Design review of a nanobody against an M28 family peptidase

The starting design is a 126-residue nanobody that lays its CDR3 loop along a strand of its target, an M28 family peptidase from Bacteroidota, while CDR1 and CDR2 cover the neighbouring strands. Every structure and binding outcome here is computed, and nothing has been measured.

Target sequence: MKANKESLFQHVKFLTSIYPYRNYKNIESLNKAACYIENEFKKTGLPTSRQQWEAKENIYANIIASYQPEKTNRFIIGAHYDVYKEQPGADDNASSVAGLLELARMLTEHGDKLTYGIDFISFCLEEPPF

Starting design: QVQLQESGGGLVQAGGSLTLSCAVSGLTSGNNLVGWFRQAPGKEREFVAAIILSNGRPYYTDSVKGRFTISRDNAKNTVFLQMNSLKPEDTAVYYCAATRFEFVIQLTGRDEYDYWGQGTQVTVSS

Numbering is sequential along each chain and follows no antibody scheme. The binder's Phe103, Ile105 and Leu107 pair backbone to backbone with the target's Gly78, Ile76 and Arg74. Nearby, binder side chains cover a hydrophobic patch around target Ile76 and Phe123, and the binder's Arg57 and Tyr59 both reach target Asp119.

The first mutant has arginine in place of Leu33, lysine in place of Tyr59 and aspartate in place of Leu107. Leu33 only grazes target Ile76, whereas Tyr59 and Leu107 rest against both Ile76 and Arg74. The result is a large predicted loss, with no reliable bound pose. Charges around a hydrophobic patch are probably costly, though no single edit can be blamed.

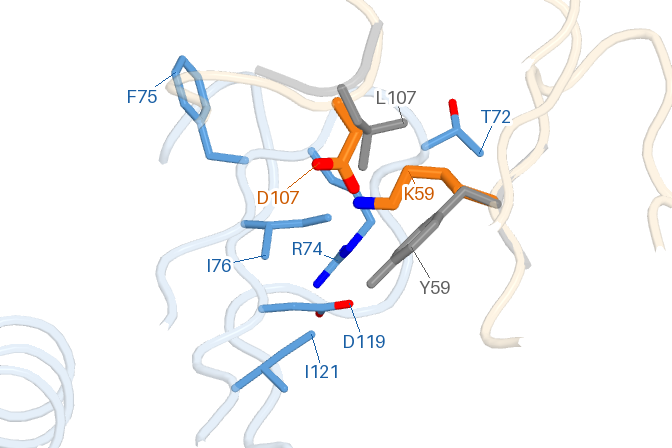
Lysine in place of Tyr59 and aspartate in place of Leu107, overlaid on the earlier pose near target Arg74, Ile76 and Asp119, with old side chains gray, new ones orange and target residues blue. These views use one predicted model apiece and draw its polar contacts as dashes; a bond that most other predictions lack is treated as absent in the text.

Again from the starting design, the next mutant puts arginine in place of Tyr59, which lies against target Arg74 and Ile76 and hydrogen-bonds to Asp119. This alone brings a large predicted loss, and the binder cannot be placed with confidence. Arginine could pair with an aspartate, but it likely makes a poor substitute for a neutral ring beside an isoleucine and another arginine.

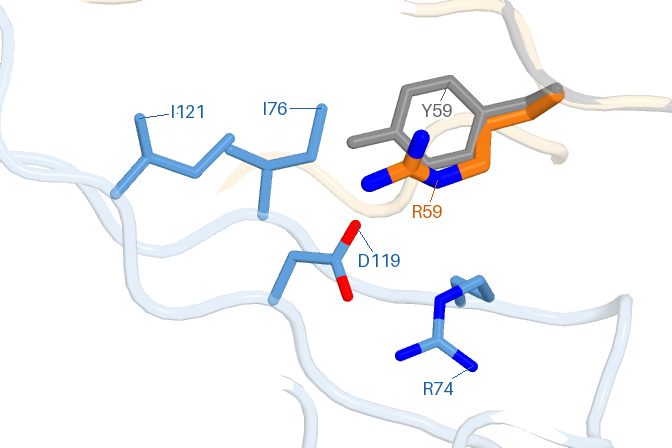
Arginine in place of Tyr59, overlaid on the earlier pose beside target Arg74, Ile76 and Asp119.

Histidine in place of Gln106 changes a residue that hydrogen-bonds to target Asn73 and leans on Phe75. It gives a predicted gain and becomes the current lead. Histidine keeps the same partners, so the contacts alone do not explain the gain. Its flat, polar ring may fit the phenylalanine better while still offering a hydrogen bond.

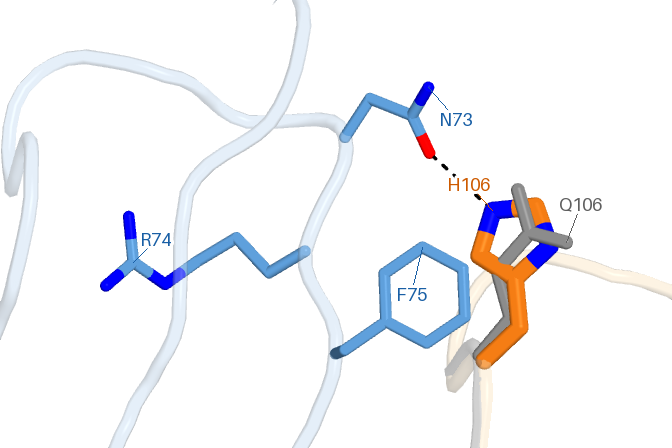
Histidine in place of Gln106, with target Asn73, Arg74 and Phe75.

In CDR1, serine goes in place of Gly30, which only brushes target Leu125. A predicted loss follows, and glycine stays. Serine's contact is just as faint, so the cause may lie within the loop, where glycine allows backbone shapes that other residues resist.

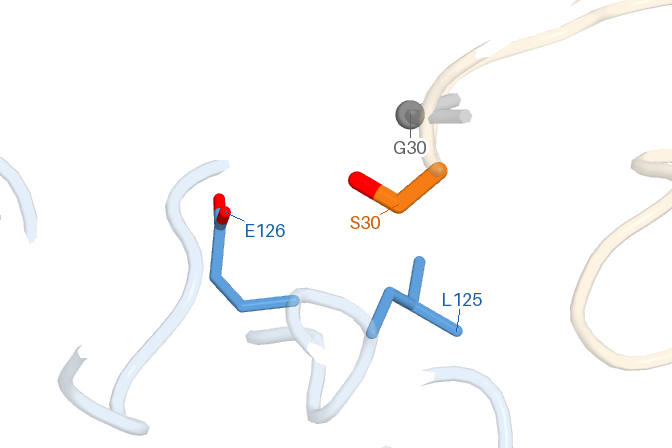
Serine in place of Gly30, near target Leu125 and Glu126.

Methionine in place of Phe101 replaces a ring that sits against target Ile76 and Phe123. The predicted loss is large. Methionine reaches Ile76 but not Phe123, and the binder's Leu107 also slips off Ile76. A flexible, unbranched chain may support the surrounding packing less well, although these changes hardly account for the size of the loss.

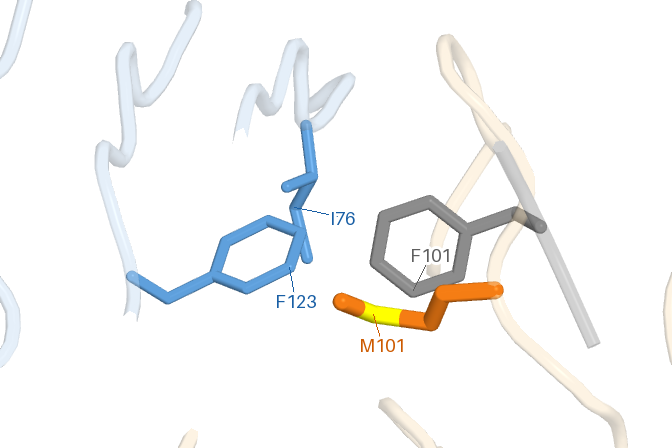
Methionine in place of Phe101, with target Ile76 and Phe123.

The next mutant combines isoleucine in place of Val104, which touches target Ile77, with asparagine in place of Thr108, which hydrogen-bonds to target Asn73. Together they yield a predicted gain, and both join the current lead. Ile104 spans target Phe75 and Ile77, while Asn108 rests on Asn73 and hydrogen-bonds to the backbone of target Thr72 and Arg74. Elsewhere, binder Lys65 meets target Thr72, and binder Asn55 gives up a hydrogen bond to target Gln51. Fuller hydrophobic cover and better anchoring of the loop are both plausible causes, but this mutant cannot separate them.

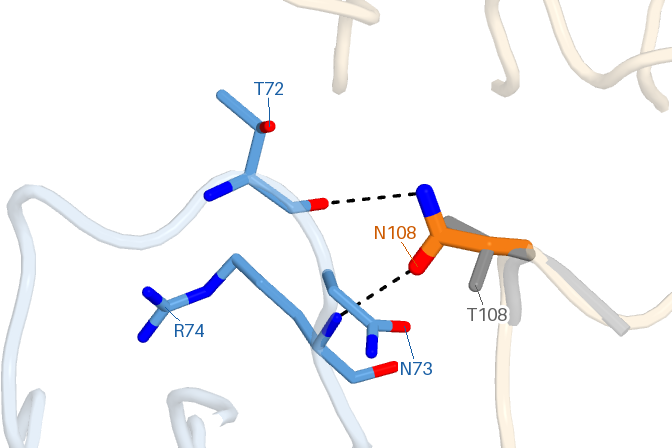
Asparagine in place of Thr108, with target Thr72, Asn73 and Arg74.

Histidine in place of Leu33, lysine in place of Arg57 and leucine in place of Phe103 come together. Leu33 skims target Ile76, Arg57 lies on target Ile64 and forms a salt bridge with Asp119, and Phe103 meets target Ile77 and Gly78. The combination produces a large predicted loss. No dependable pose emerges, so the cause is uncertain. One possibility is that lysine keeps the charge but lacks arginine's reach and hydrogen-bonding geometry.

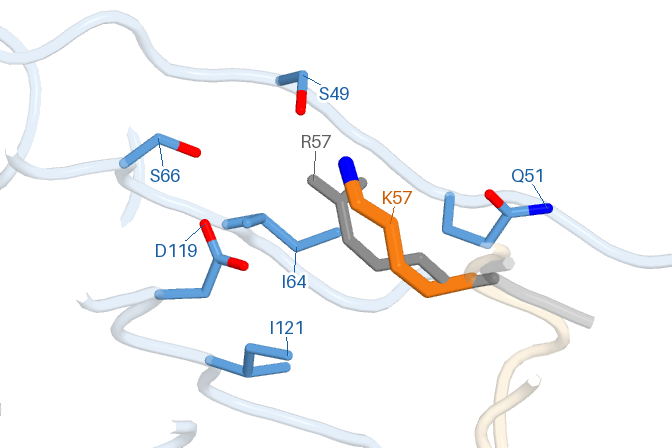
Lysine in place of Arg57, with target Ile64, Ser66 and Asp119.

Lysine in place of Tyr59 now appears alone, at the position bridging target Arg74, Ile76 and Asp119. Against the current lead it is a large predicted loss, with no trustworthy pose. As with arginine, a charge complementary to the aspartate seems unable to make up for the ring's packing.

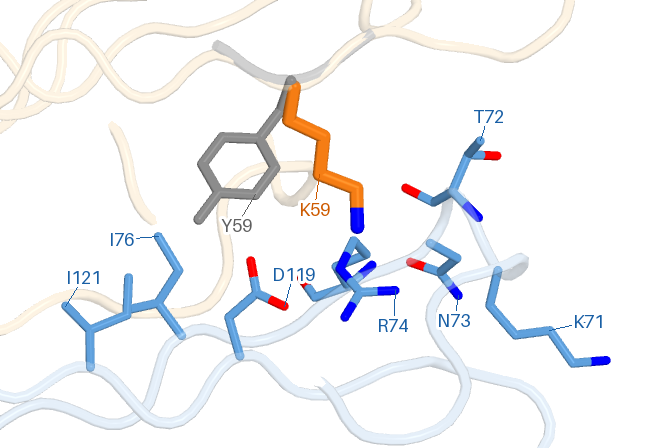
Lysine in place of Tyr59, overlaid on the earlier pose near target Arg74, Ile76 and Asp119.

In CDR2, isoleucine goes in place of Asn55, which contacts target Gln51 and Asn62 and has a backbone hydrogen bond to Gln51. A predicted gain makes this mutant the current lead. Isoleucine preserves those contacts and also reaches target Phe123. The backbone bond does not need a polar side chain, which probably frees this position to extend the hydrophobic cover.

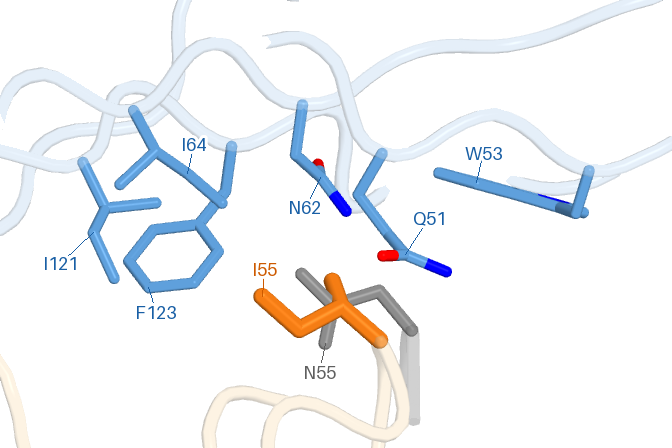
Isoleucine in place of Asn55, with target Gln51, Asn62 and Phe123.

Another mutant carries isoleucine in place of Asn31, asparagine in place of Ser54 and valine in place of Leu107. Asn31 lies against target Phe123, Ser54 grazes it, and Leu107 sits on target Arg74 and Ile76. The outcome is a predicted gain, and all three edits carry forward. Ile31 covers target Phe123 and Leu125, Asn54 just skims Leu125, and Val107 retains leucine's contacts. Binder Ile52 regains target Phe123, while binder Lys65 leaves Thr72. Broader hydrophobic contact around Phe123 is a likely contributor, though no edit is isolated.

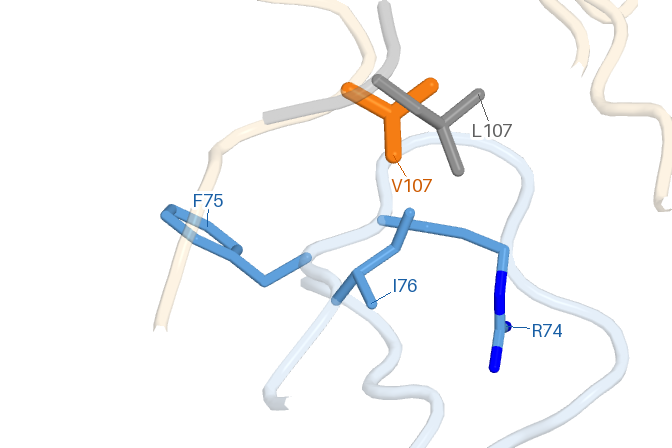
Valine in place of Leu107, with target Arg74, Phe75 and Ile76.

Methionine in place of Phe103 alters a residue that by now touches target Ile77 and the helix residues Ser96, Leu100 and Leu103. The prediction is essentially unchanged, and the current lead keeps phenylalanine. Methionine sheds that packing but holds the backbone bond to target Gly78, which suggests that strand pairing matters more here than contact with the helix.

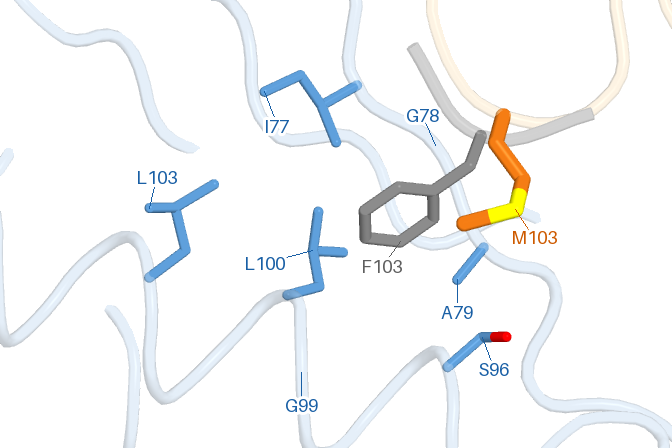
Methionine in place of Phe103, with target Ile77, Gly78, Ser96, Leu100 and Leu103.

The next mutant has asparagine in place of Ile31, valine in place of Ile104 and glutamine in place of His106, all as in the starting design. On the target, Ile31 contacts Phe123 and Leu125, Ile104 contacts Phe75 and Ile77, and His106 contacts Asn73 and Phe75. Reverting them brings a predicted loss. Asn31 no longer reaches Leu125, Val104 misses Phe75, and Gln106 lacks the bond to Asn73. Other contacts shift both ways, with binder Ile52 leaving target Phe123 as binder Phe101 arrives. Thinner packing overall may be responsible, but each edit's share is unknown.

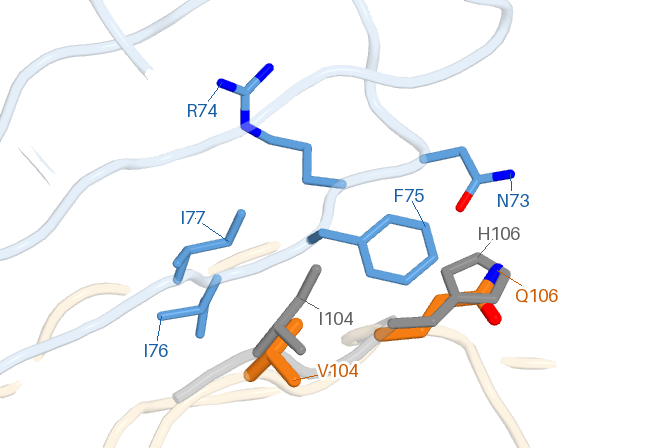
Glutamine in place of His106 and valine in place of Ile104, with target Asn73, Phe75 and Ile77.

Tyrosine in place of Phe101, which rests on target Ile76, is paired with aspartate in place of Ile104, which covers target Phe75 and Ile77. This mutant shows a predicted loss. Both new residues make only glancing contact, and although some packing appears elsewhere, binder Ile52 and Ile55 come off target Phe123 and binder Ile31 comes off Leu125. A carboxylate likely suits the nonpolar surface poorly, and tyrosine's hydroxyl may contribute too.

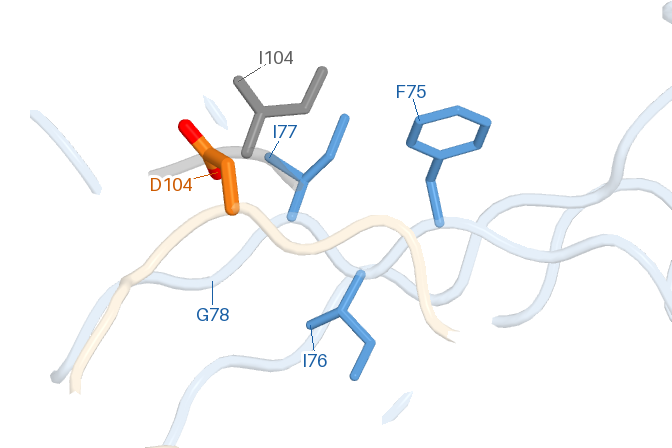
Aspartate in place of Ile104, with target Phe75, Ile76, Ile77 and Gly78.

Methionine in place of Ile104 is a single edit at the same site over target Phe75 and Ile77. It comes out about level in the prediction, so isoleucine remains. Methionine touches both residues, suggesting that nonpolar reach counts for more here than exact shape.

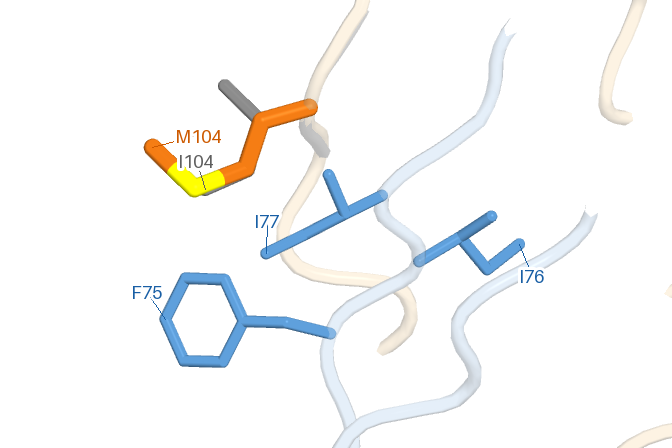
Methionine in place of Ile104, with target Phe75, Ile76 and Ile77.

Leucine in place of Phe101 exchanges the ring on target Ile76 for a branched chain. Neither a gain nor a loss of note is predicted, and the current lead stands. Leucine holds Ile76 and adds target Phe123 to no evident benefit, so an aromatic ring appears dispensable. Its compact shape may serve better than methionine's, though the two are tested in different leads.

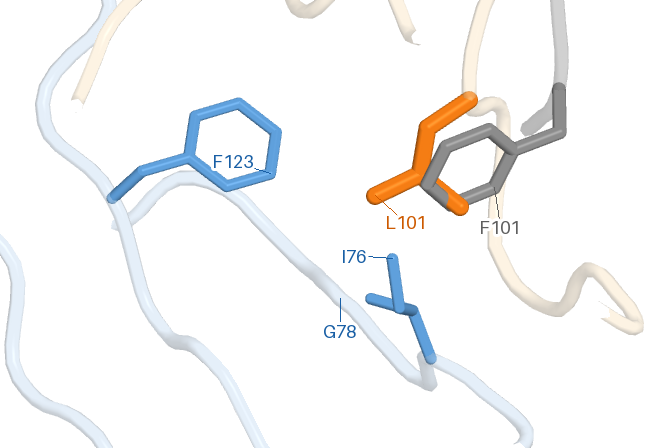
Leucine in place of Phe101, with target Ile76, Gly78 and Phe123.

Alanine in place of Ile31 comes with arginine in place of Tyr59. Ile31 covers target Phe123 and Leu125, and Tyr59 meets target Arg74, Ile76 and Asp119. A large predicted loss results. Ala31 falls short of Leu125, while Arg59 forms a salt bridge with Asp119 but abandons Ile76 and brings its positive charge close to Arg74. Repulsion and lost packing would fit the other mutants at position 59, although alanine may add to the cost.

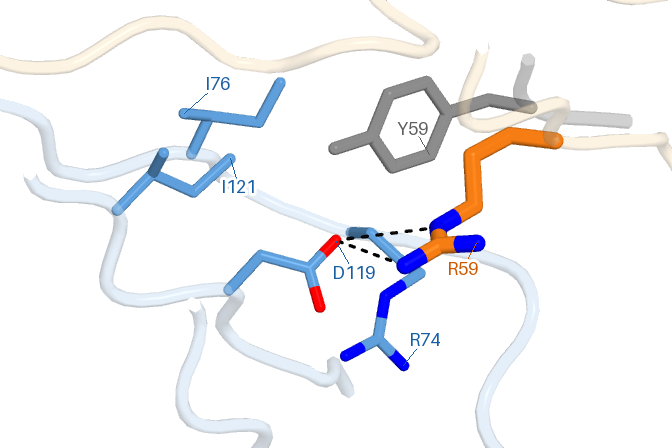
Arginine in place of Tyr59, with target Arg74, Ile76, Asp119 and Ile121.

The best design overall is the current lead, which differs from the start by carrying Ile31, Asn54, Ile55, Ile104, His106, Val107 and Asn108. It represents a large predicted gain over the starting design, and its interface is modelled with confidence.

Final design: QVQLQESGGGLVQAGGSLTLSCAVSGLTSGINLVGWFRQAPGKEREFVAAIILNIGRPYYTDSVKGRFTISRDNAKNTVFLQMNSLKPEDTAVYYCAATRFEFIIHVNGRDEYDYWGQGTQVTVSS

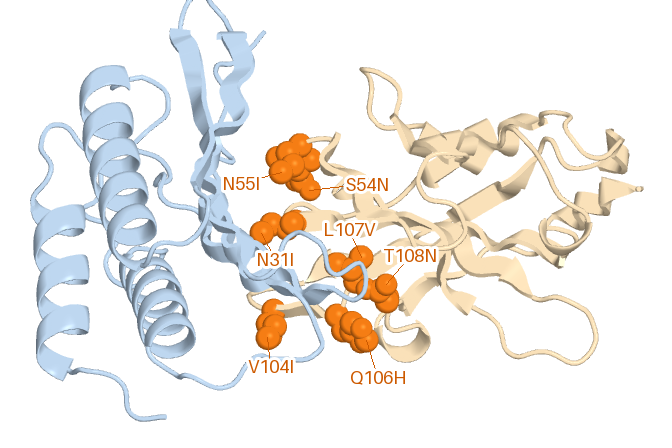
The whole final complex, with the target pale blue, the binder pale orange and the side chains that differ from the start as orange spheres.

The predictions favor a binder whose CDR3 backbone, at positions 103, 105 and 107, pairs with the target strand from Arg74 to Gly78. Along that loop, they accept phenylalanine or leucine at 101, phenylalanine or methionine at 103, isoleucine or methionine at 104, and valine or leucine at 107. Toward the target's polar Thr72 and Asn73, they favor histidine at 106 and, as part of a paired edit, asparagine at 108. Around target Phe123 and Leu125, they favor hydrophobic side chains, with isoleucine supported directly at binder position 55 and only in combination at 31.

The clearest preference is to keep the binder's Tyr59, whose neutral ring covers target Ile76 and Arg74 while it hydrogen-bonds to Asp119. Keeping the neighbouring Arg57 is prudent, though it is never tested alone. The predictions disfavor a positive charge at 59, serine at 30 and methionine at 101, and combined edits warn against aspartate at 104 or 107, where the target presents a largely nonpolar surface.